The target is the Activator of Hsp90 ATPase homologue 1/2-like C-terminal domain-containing protein from Corynebacterium.

Target sequence: MSEKRASQRKGGGTSVALADARDALDVENFEPTGDIEETDNGRQIVISRELPQAPQVVWGYLADAARISRWFGHCHTMDNPSHMTMVSEDIESSYDVTIAESMPPHYLHLDVNDHQGHDLKLRFYLAEENGQTYLEFHHSVEGVEDQLGLIAPKWELILDRLEIALDGGNINDVRLANYSSQIEHYSGAATLR

Starting minibinder sequence: KELVKFMRELNKILDGIDDEEELKRKHQEILKEIERKLEGKKIKEHKEVMIAFFEVRLEELKQ

In silico complex, binder last:
Amino acid sequence: MSEKRASQRKGGGTSVALADARDALDVENFEPTGDIEETDNGRQIVISRELPQAPQVVWGYLADAARISRWFGHCHTMDNPSHMTMVSEDIESSYDVTIAESMPPHYLHLDVNDHQGHDLKLRFYLAEENGQTYLEFHHSVEGVEDQLGLIAPKWELILDRLEIALDGGNINDVRLANYSSQIEHYSGAATLR
Amino acid sequence: KELVKFMRELNKILDGIDDEEELKRKHQEILKEIERKLEGKKIKEHKEVMIAFFEVRLEELKQ
Repeated sequence: MSEKRASQRKGGGTSVALADARDALDVENFEPTGDIEETDNGRQIVISRELPQAPQVVWGYLADAARISRWFGHCHTMDNPSHMTMVSEDIESSYDVTIAESMPPHYLHLDVNDHQGHDLKLRFYLAEENGQTYLEFHHSVEGVEDQLGLIAPKWELILDRLEIALDGGNINDVRLANYSSQIEHYSGAATLR
Repeated sequence: KELVKFMRELNKILDGIDDEEELKRKHQEILKEIERKLEGKKIKEHKEVMIAFFEVRLEELKQ
């Protein structure tokens, strides 16, 4: 009996186990942690996390396909190790990823093709804070402005799963249903501009 | 948080530089700005990271 919260998102509330619980009072919806910010390169989805591990540990989970597979799904490198395929059936995502810039353990820039006519720019910034990591994630908005309500909550989930995997937990403790209340937040932020 | 903020600011500046001539013109100005912003802080660690970050971006721009 795990009546204790199983949530991996401390600031958003308590995860209520599984969506198949079928009780609306038991389905936890996590508060959004990010927003849309204006930059010189257009608008970005910006989401941050404070992770207990040192940046070198977090970096290993971002830049190594075997480690990425622990929290994202299938991740395979091509003959060129700068190219990866990342697929998750759970969240219906399929990406061709090119590592455009890498400065371990602080900065990773990924060029991503989502197979839907979008070329996306993703950036991870990591800084050490008291032996822990402050991670800031940026996802480009150009070309997908009308899909931010689907994209951003998905990345909130993905980053929560990264945190869960870093702790040795079960990434299936969080599901897309836990993030459905974030759809309006990100859709509204896109239209304010 | 502070280091990430500095990396974002530098990245914003560098993303606005389209060619090698502009980069050369701004190179020393950018290095001075890094040093000025980090004066009196955990300056050695952040300065070294910021300089390394700048050099990575320079290599990409020379493509």

All structures and binding outcomes here were predicted computationally, and none was measured in an experiment.

Under D15→E, predicted binding to the target was greatly improved. The starting binder had no reliable placement, whereas this mutant settled onto the target, with E15, in the loop after the binder's first helix, just grazing the target's N41. Glutamate carries the same charge as aspartate with a little more reach, but so marginal a contact hardly explained the gain. The mutant became the current lead.

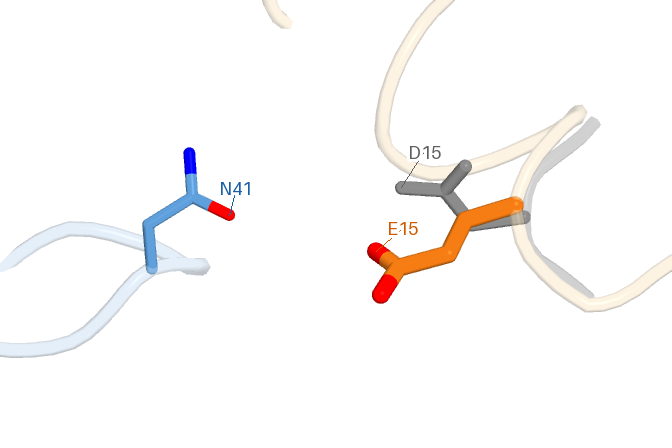
D15→E near the target's N41, with the old binder laid onto the new pose, the old side chain gray, the new one orange and target residues blue. Here and below, any dashes link polar atoms that lie close in one sampled model; a bond that most other predictions lack is treated as absent in the text.

When K12→A was introduced in the first helix, the modelled complex was tighter. Lysine had rested against the target's loop residue D40 and formed a salt bridge with it; alanine kept only the close contact. Elsewhere, the binder's A52 reached the target's M103, while the binder's R57 lost its salt bridge to the target's E101. A small, helix-favoring residue may have let the binder sit more comfortably, outweighing the lost charge pairs. This replacement was carried forward.

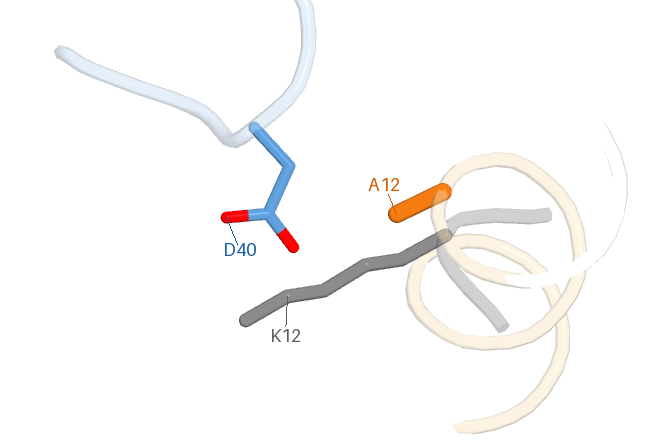
K12→A beside the target's D40.

With N11→V swapped in next door, the mutant was predicted to bind much like the current lead. Asparagine had hydrogen-bonded to the target's Y107 and Y125 and leaned on Y107. Valine gave up those bonds but lay against both tyrosines and the target's R123, while the binder's A52 lost touch with M103. Nonpolar contact apparently made up for the losses, and the lead kept N11.

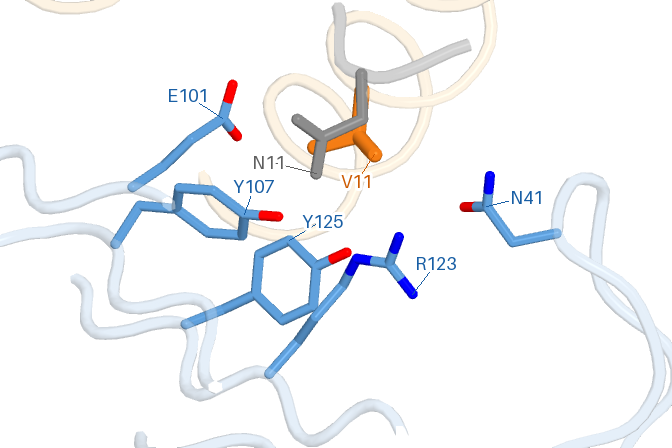
N11→V with the target's N41, E101, Y107, R123 and Y125.

Predicted binding under K1→Y/F53→Y was severely impaired, and the binder could no longer be placed reliably. The N-terminal K1 had made a backbone hydrogen bond with the target's E129 and lain along its Y134. F53, in the third helix, had nestled against the target's M103 and Y107, where an added hydroxyl might be hard to accommodate. With both changed together, I could not assign the loss to either.

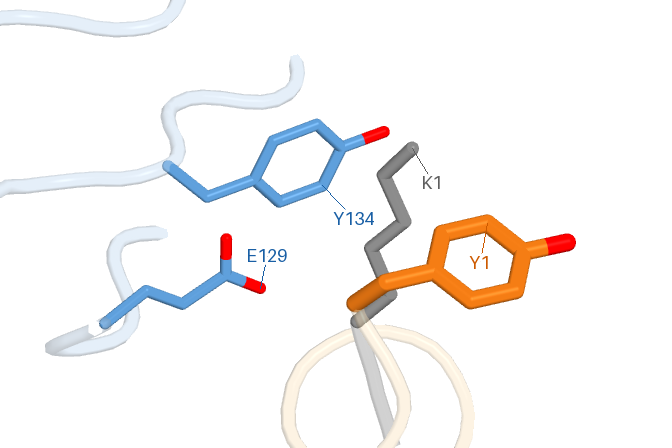
K1→Y with the target's E129 and Y134.

When R8→Q was made in the first helix, the computed complex was weaker. Arginine had stretched across the target's strand residues Y125 and H138 and formed a salt bridge with its E136. Glutamine still met Y125 and hydrogen-bonded to E136, but no longer reached H138. This site seemed to need both the length and the charge of arginine, and R8 stayed.

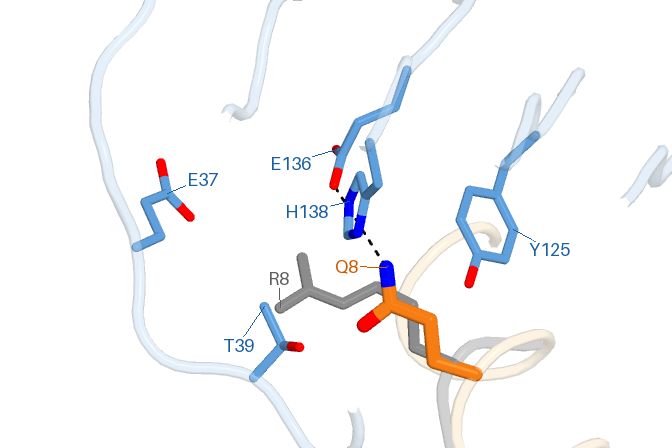
R8→Q with the target's E37, T39, Y125, E136 and H138.

Swapping in E15→D/A52→L gave a binder predicted to be stronger. The restored D15 only brushed the target's N41, as glutamate had. In the third helix, L52 met the target's M103 as alanine had, but offered more hydrophobic surface to the methionine. The binder's R57 regained its salt bridge with the target's E101, while N11 lost its hydrogen bonds to the two target tyrosines. Leucine seemed the likelier source of the gain, though it was never tested alone. This mutant became the current lead, differing from the start only by K12→A/A52→L, so E15 was evidently dispensable in this background.

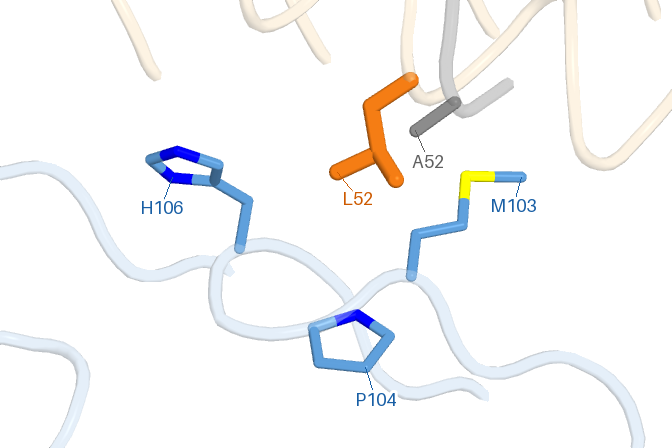
A52→L with the target's M103, P104 and H106.

Under N11→V/K42→E, modelled binding was badly impaired, with no dependable binding position left. N11 had rested on the target's Y107, while K42, in the third helix, had made no lasting contact with the target. Reversing its charge might have disturbed the binder's own helices or disfavored an approach to this acidic surface, but the pair alone could not show which replacement mattered.

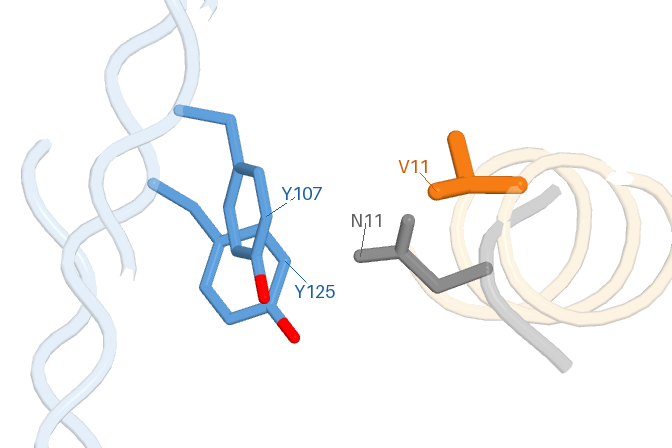
N11→V with the target's Y107 and Y125, the mutant laid onto the earlier design's pose.

When N11→V was introduced alone into the current lead, the predicted complex was weaker. Valine touched the target's Y107 as asparagine had, and the binder's M7 gained contact with the target's A127, but R57 came away from the target's E101 and lost that salt bridge. A replacement that had been neutral was now costly, perhaps because the binder sat differently with L52. The milder loss also suggested that K42→E had contributed to the preceding collapse. N11 was retained.

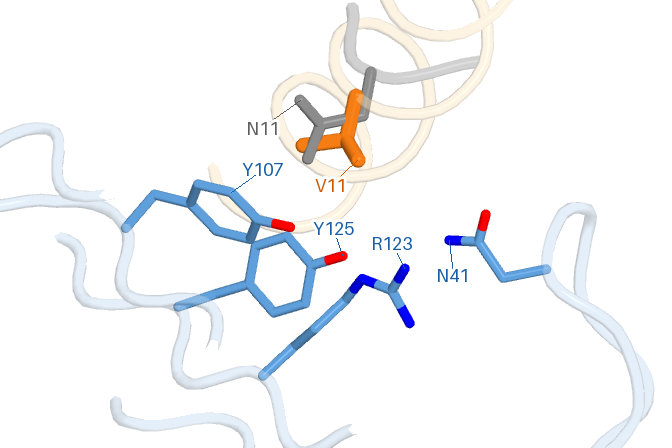
N11→V with the target's N41, Y107, R123 and Y125.

With A12→Y swapped in, the binder was predicted to be far weaker and had no well-defined place on the target. Alanine had sat directly against the target's D40. Since flexible lysine had been tolerated here and alanine had done better, the likely problem was a rigid, bulky ring crowding that loop.

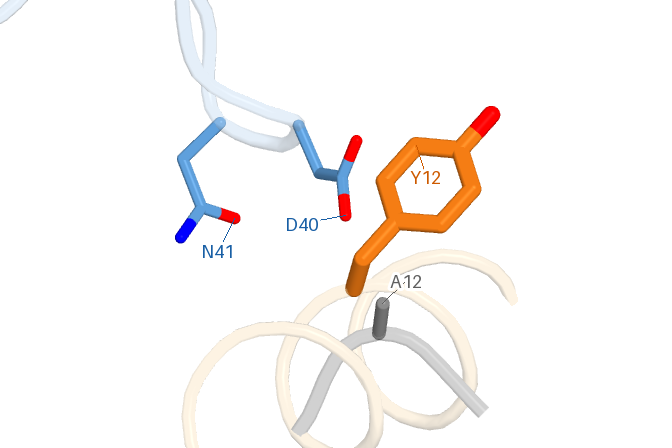
A12→Y beside the target's D40 and N41.

Computed binding under K1→N/N11→V was heavily impaired, and the binder's position became uncertain. In the current lead, K1 formed a salt bridge with the target's E50 in addition to its contacts with E129 and Y134, and N11 leaned on the target's Y107. Valine alone had cost less, so shortening and neutralizing the first residue probably added to the damage, at least in this combination.

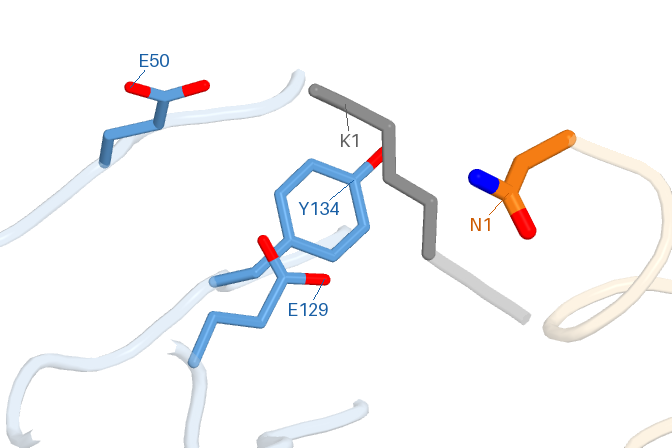
K1→N with the target's E50, E129 and Y134, the mutant laid onto the earlier design's pose.

When L3→F was introduced near the start of the first helix, the modelled complex was weaker. Both side chains lay against the target's A127, and the ring found no new partner. The contacts did not explain the loss, though leucine may simply have fitted this spot better. The lead kept L3.

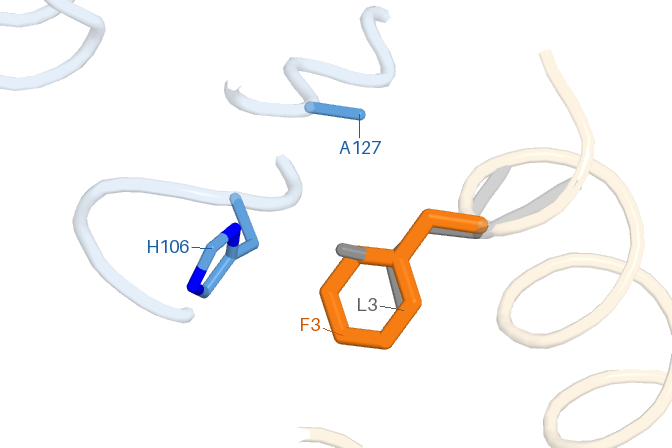
L3→F with the target's H106 and A127.

Swapping in N11→L left a much weaker binder by prediction. Asparagine had touched the target's Y107, but leucine made no stable contact and the whole binder shifted. Its R57 and E60 both left the target's E101, breaking the R57 salt bridge. Together with the valine mutants, this suggested that extra hydrophobicity brought no benefit here, and that the larger leucine was harder to fit.

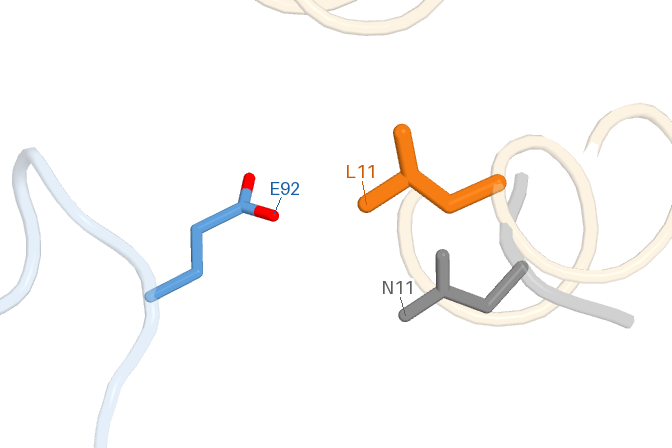
N11→L with the target's E92, the old binder laid onto the new pose.

Under E60→D, predicted binding was sharply impaired. Both acids, late in the third helix, lay against the target's E101 despite sharing its charge. Meanwhile, the binder's N11 traded its snug contact with the target's Y107 for hydrogen bonds to Y107 and Y125 and a contact with R123. These changes did not readily explain so large a loss. Possibly the shorter aspartate had less freedom to turn its charge away, or supported the helix less well. E60 stayed.

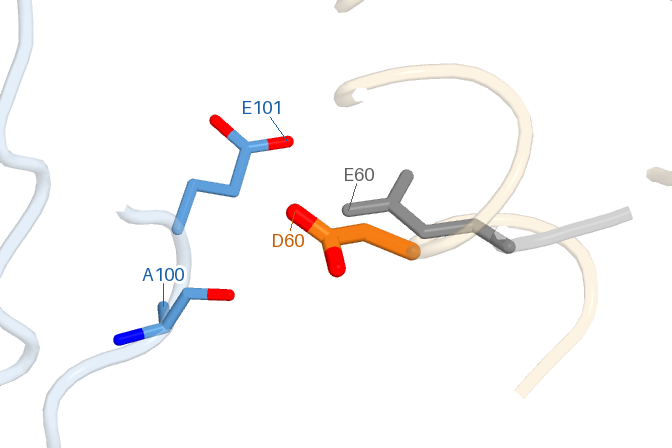
E60→D beside the target's A100 and E101.

When K1→S was introduced, the computed complex was essentially no different. Serine lost the salt bridge to the target's E50 but still hydrogen-bonded to E129 and touched Y134. That charge pair therefore looked dispensable when the other two contacts survived. With no gain, the current lead kept K1.

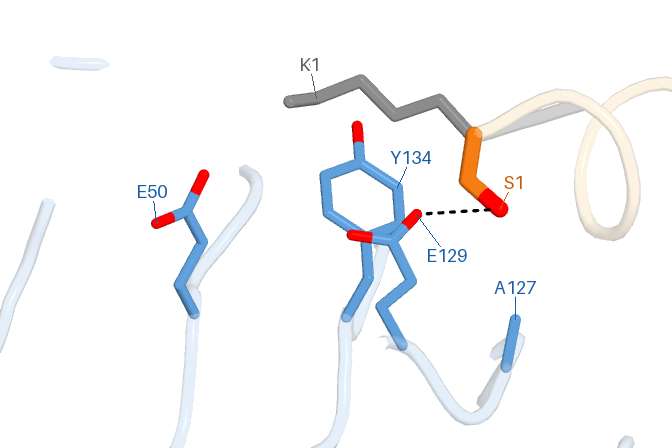
K1→S with the target's E50, A127, E129 and Y134.

With K26→E/V56→Q swapped in, the mutant was expected to bind far more weakly. Position 26, in the second helix, had no persistent target contact with either residue. V56, in the third, had lain against the target's M103; glutamine kept that contact and added a hydrogen bond to the target's backbone at S102. The binder's N11 also regained its bonds to the target's Y107 and Y125 and touched R123. Extra hydrogen bonds were thus no guarantee of improvement. A polar amide beside methionine could have been responsible, but so could the distant charge reversal.

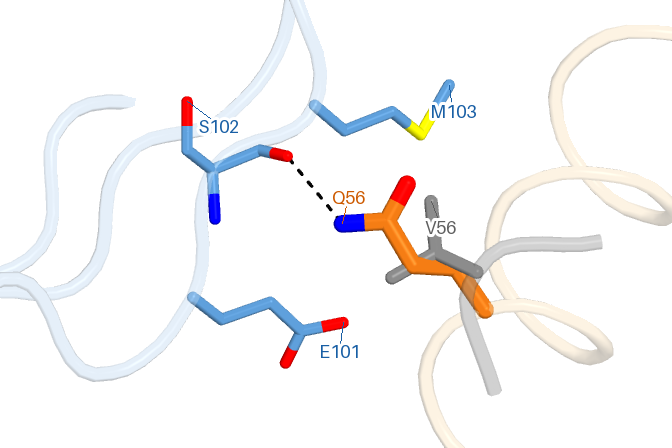
V56→Q with the target's E101, S102 and M103.

Predicted binding under R57→E was drastically impaired, and no convincing placement remained. From the third helix, arginine had lain against the target's E101 and M103 and formed a salt bridge with E101. Glutamate presumably turned that attraction into repulsion, made worse by the binder's own E60 nearby.

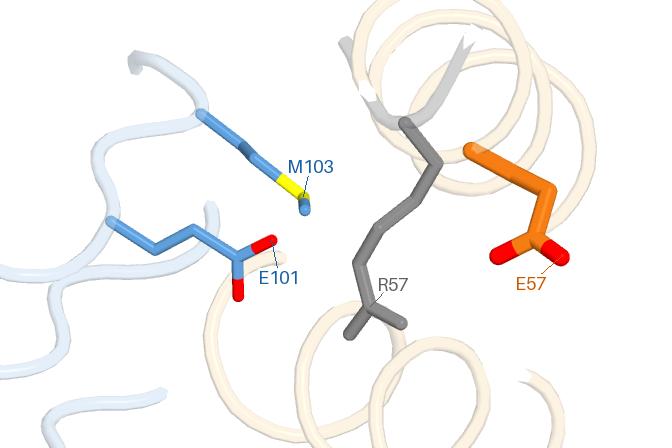
R57→E with the target's E101 and M103, the mutant laid onto the earlier design's pose.

When K1→Y was introduced by itself, the modelled complex was weaker. Tyrosine kept the backbone hydrogen bond with the target's E129 and lay against E129 and Y134, but lost the salt bridge to E50. Serine had lost that bridge without penalty, so the ring's bulk was the more plausible cause. The binder still held its place, hinting that F53→Y had contributed to the earlier double mutant's collapse, although the background differed.

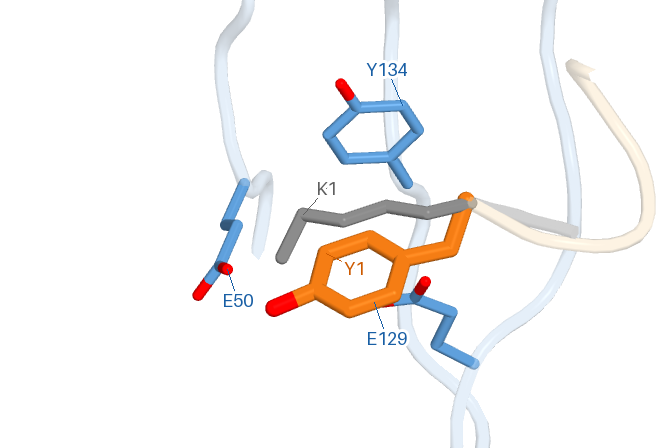
K1→Y with the target's E50, E129 and Y134.

The best design overall was K12→A/A52→L, with a confidently modelled interface and predicted binding far better than the start.

Final sequence: KELVKFMRELNAILDGIDDEEELKRKHQEILKEIERKLEGKKIKEHKEVMILFFEVRLEELKQ

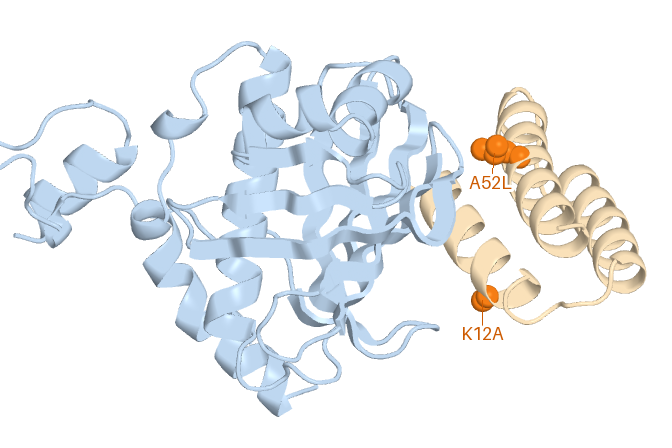
The final complex, with the target pale blue, the binder pale orange and the side chains that differ from the start as orange spheres.

The predictions favored a binder that laid its first and third helices across the target's strands. On the first helix, they favored long, positive R8 against the target's Y125, E136 and H138, small A12 against D40, leucine at 3 against A127, and asparagine at 11 against Y107, whose hydrogen bonds were not required. The binder's V4 and M7 added nonpolar contact around the target's Y125, though neither was varied. Lysine or serine at position 1 served equally well beside the target's E129 and Y134.

On the third helix, the favored arrangement put hydrophobic L52, F53 and V56 around the target's M103 and V49 against its H106, although none was tested singly. The target's E101 was best matched by positive R57, with glutamate rather than aspartate at 60. The predictions argued against aromatic rings at binder positions 1, 3 and 12, leucine or, less consistently, valine at 11, glutamine at 8 and an acid at 57. Polar replacements at 53 and 56, and lysine-to-glutamate changes away from the interface, also deserved caution, though they fared badly only in double mutants and were never tried alone.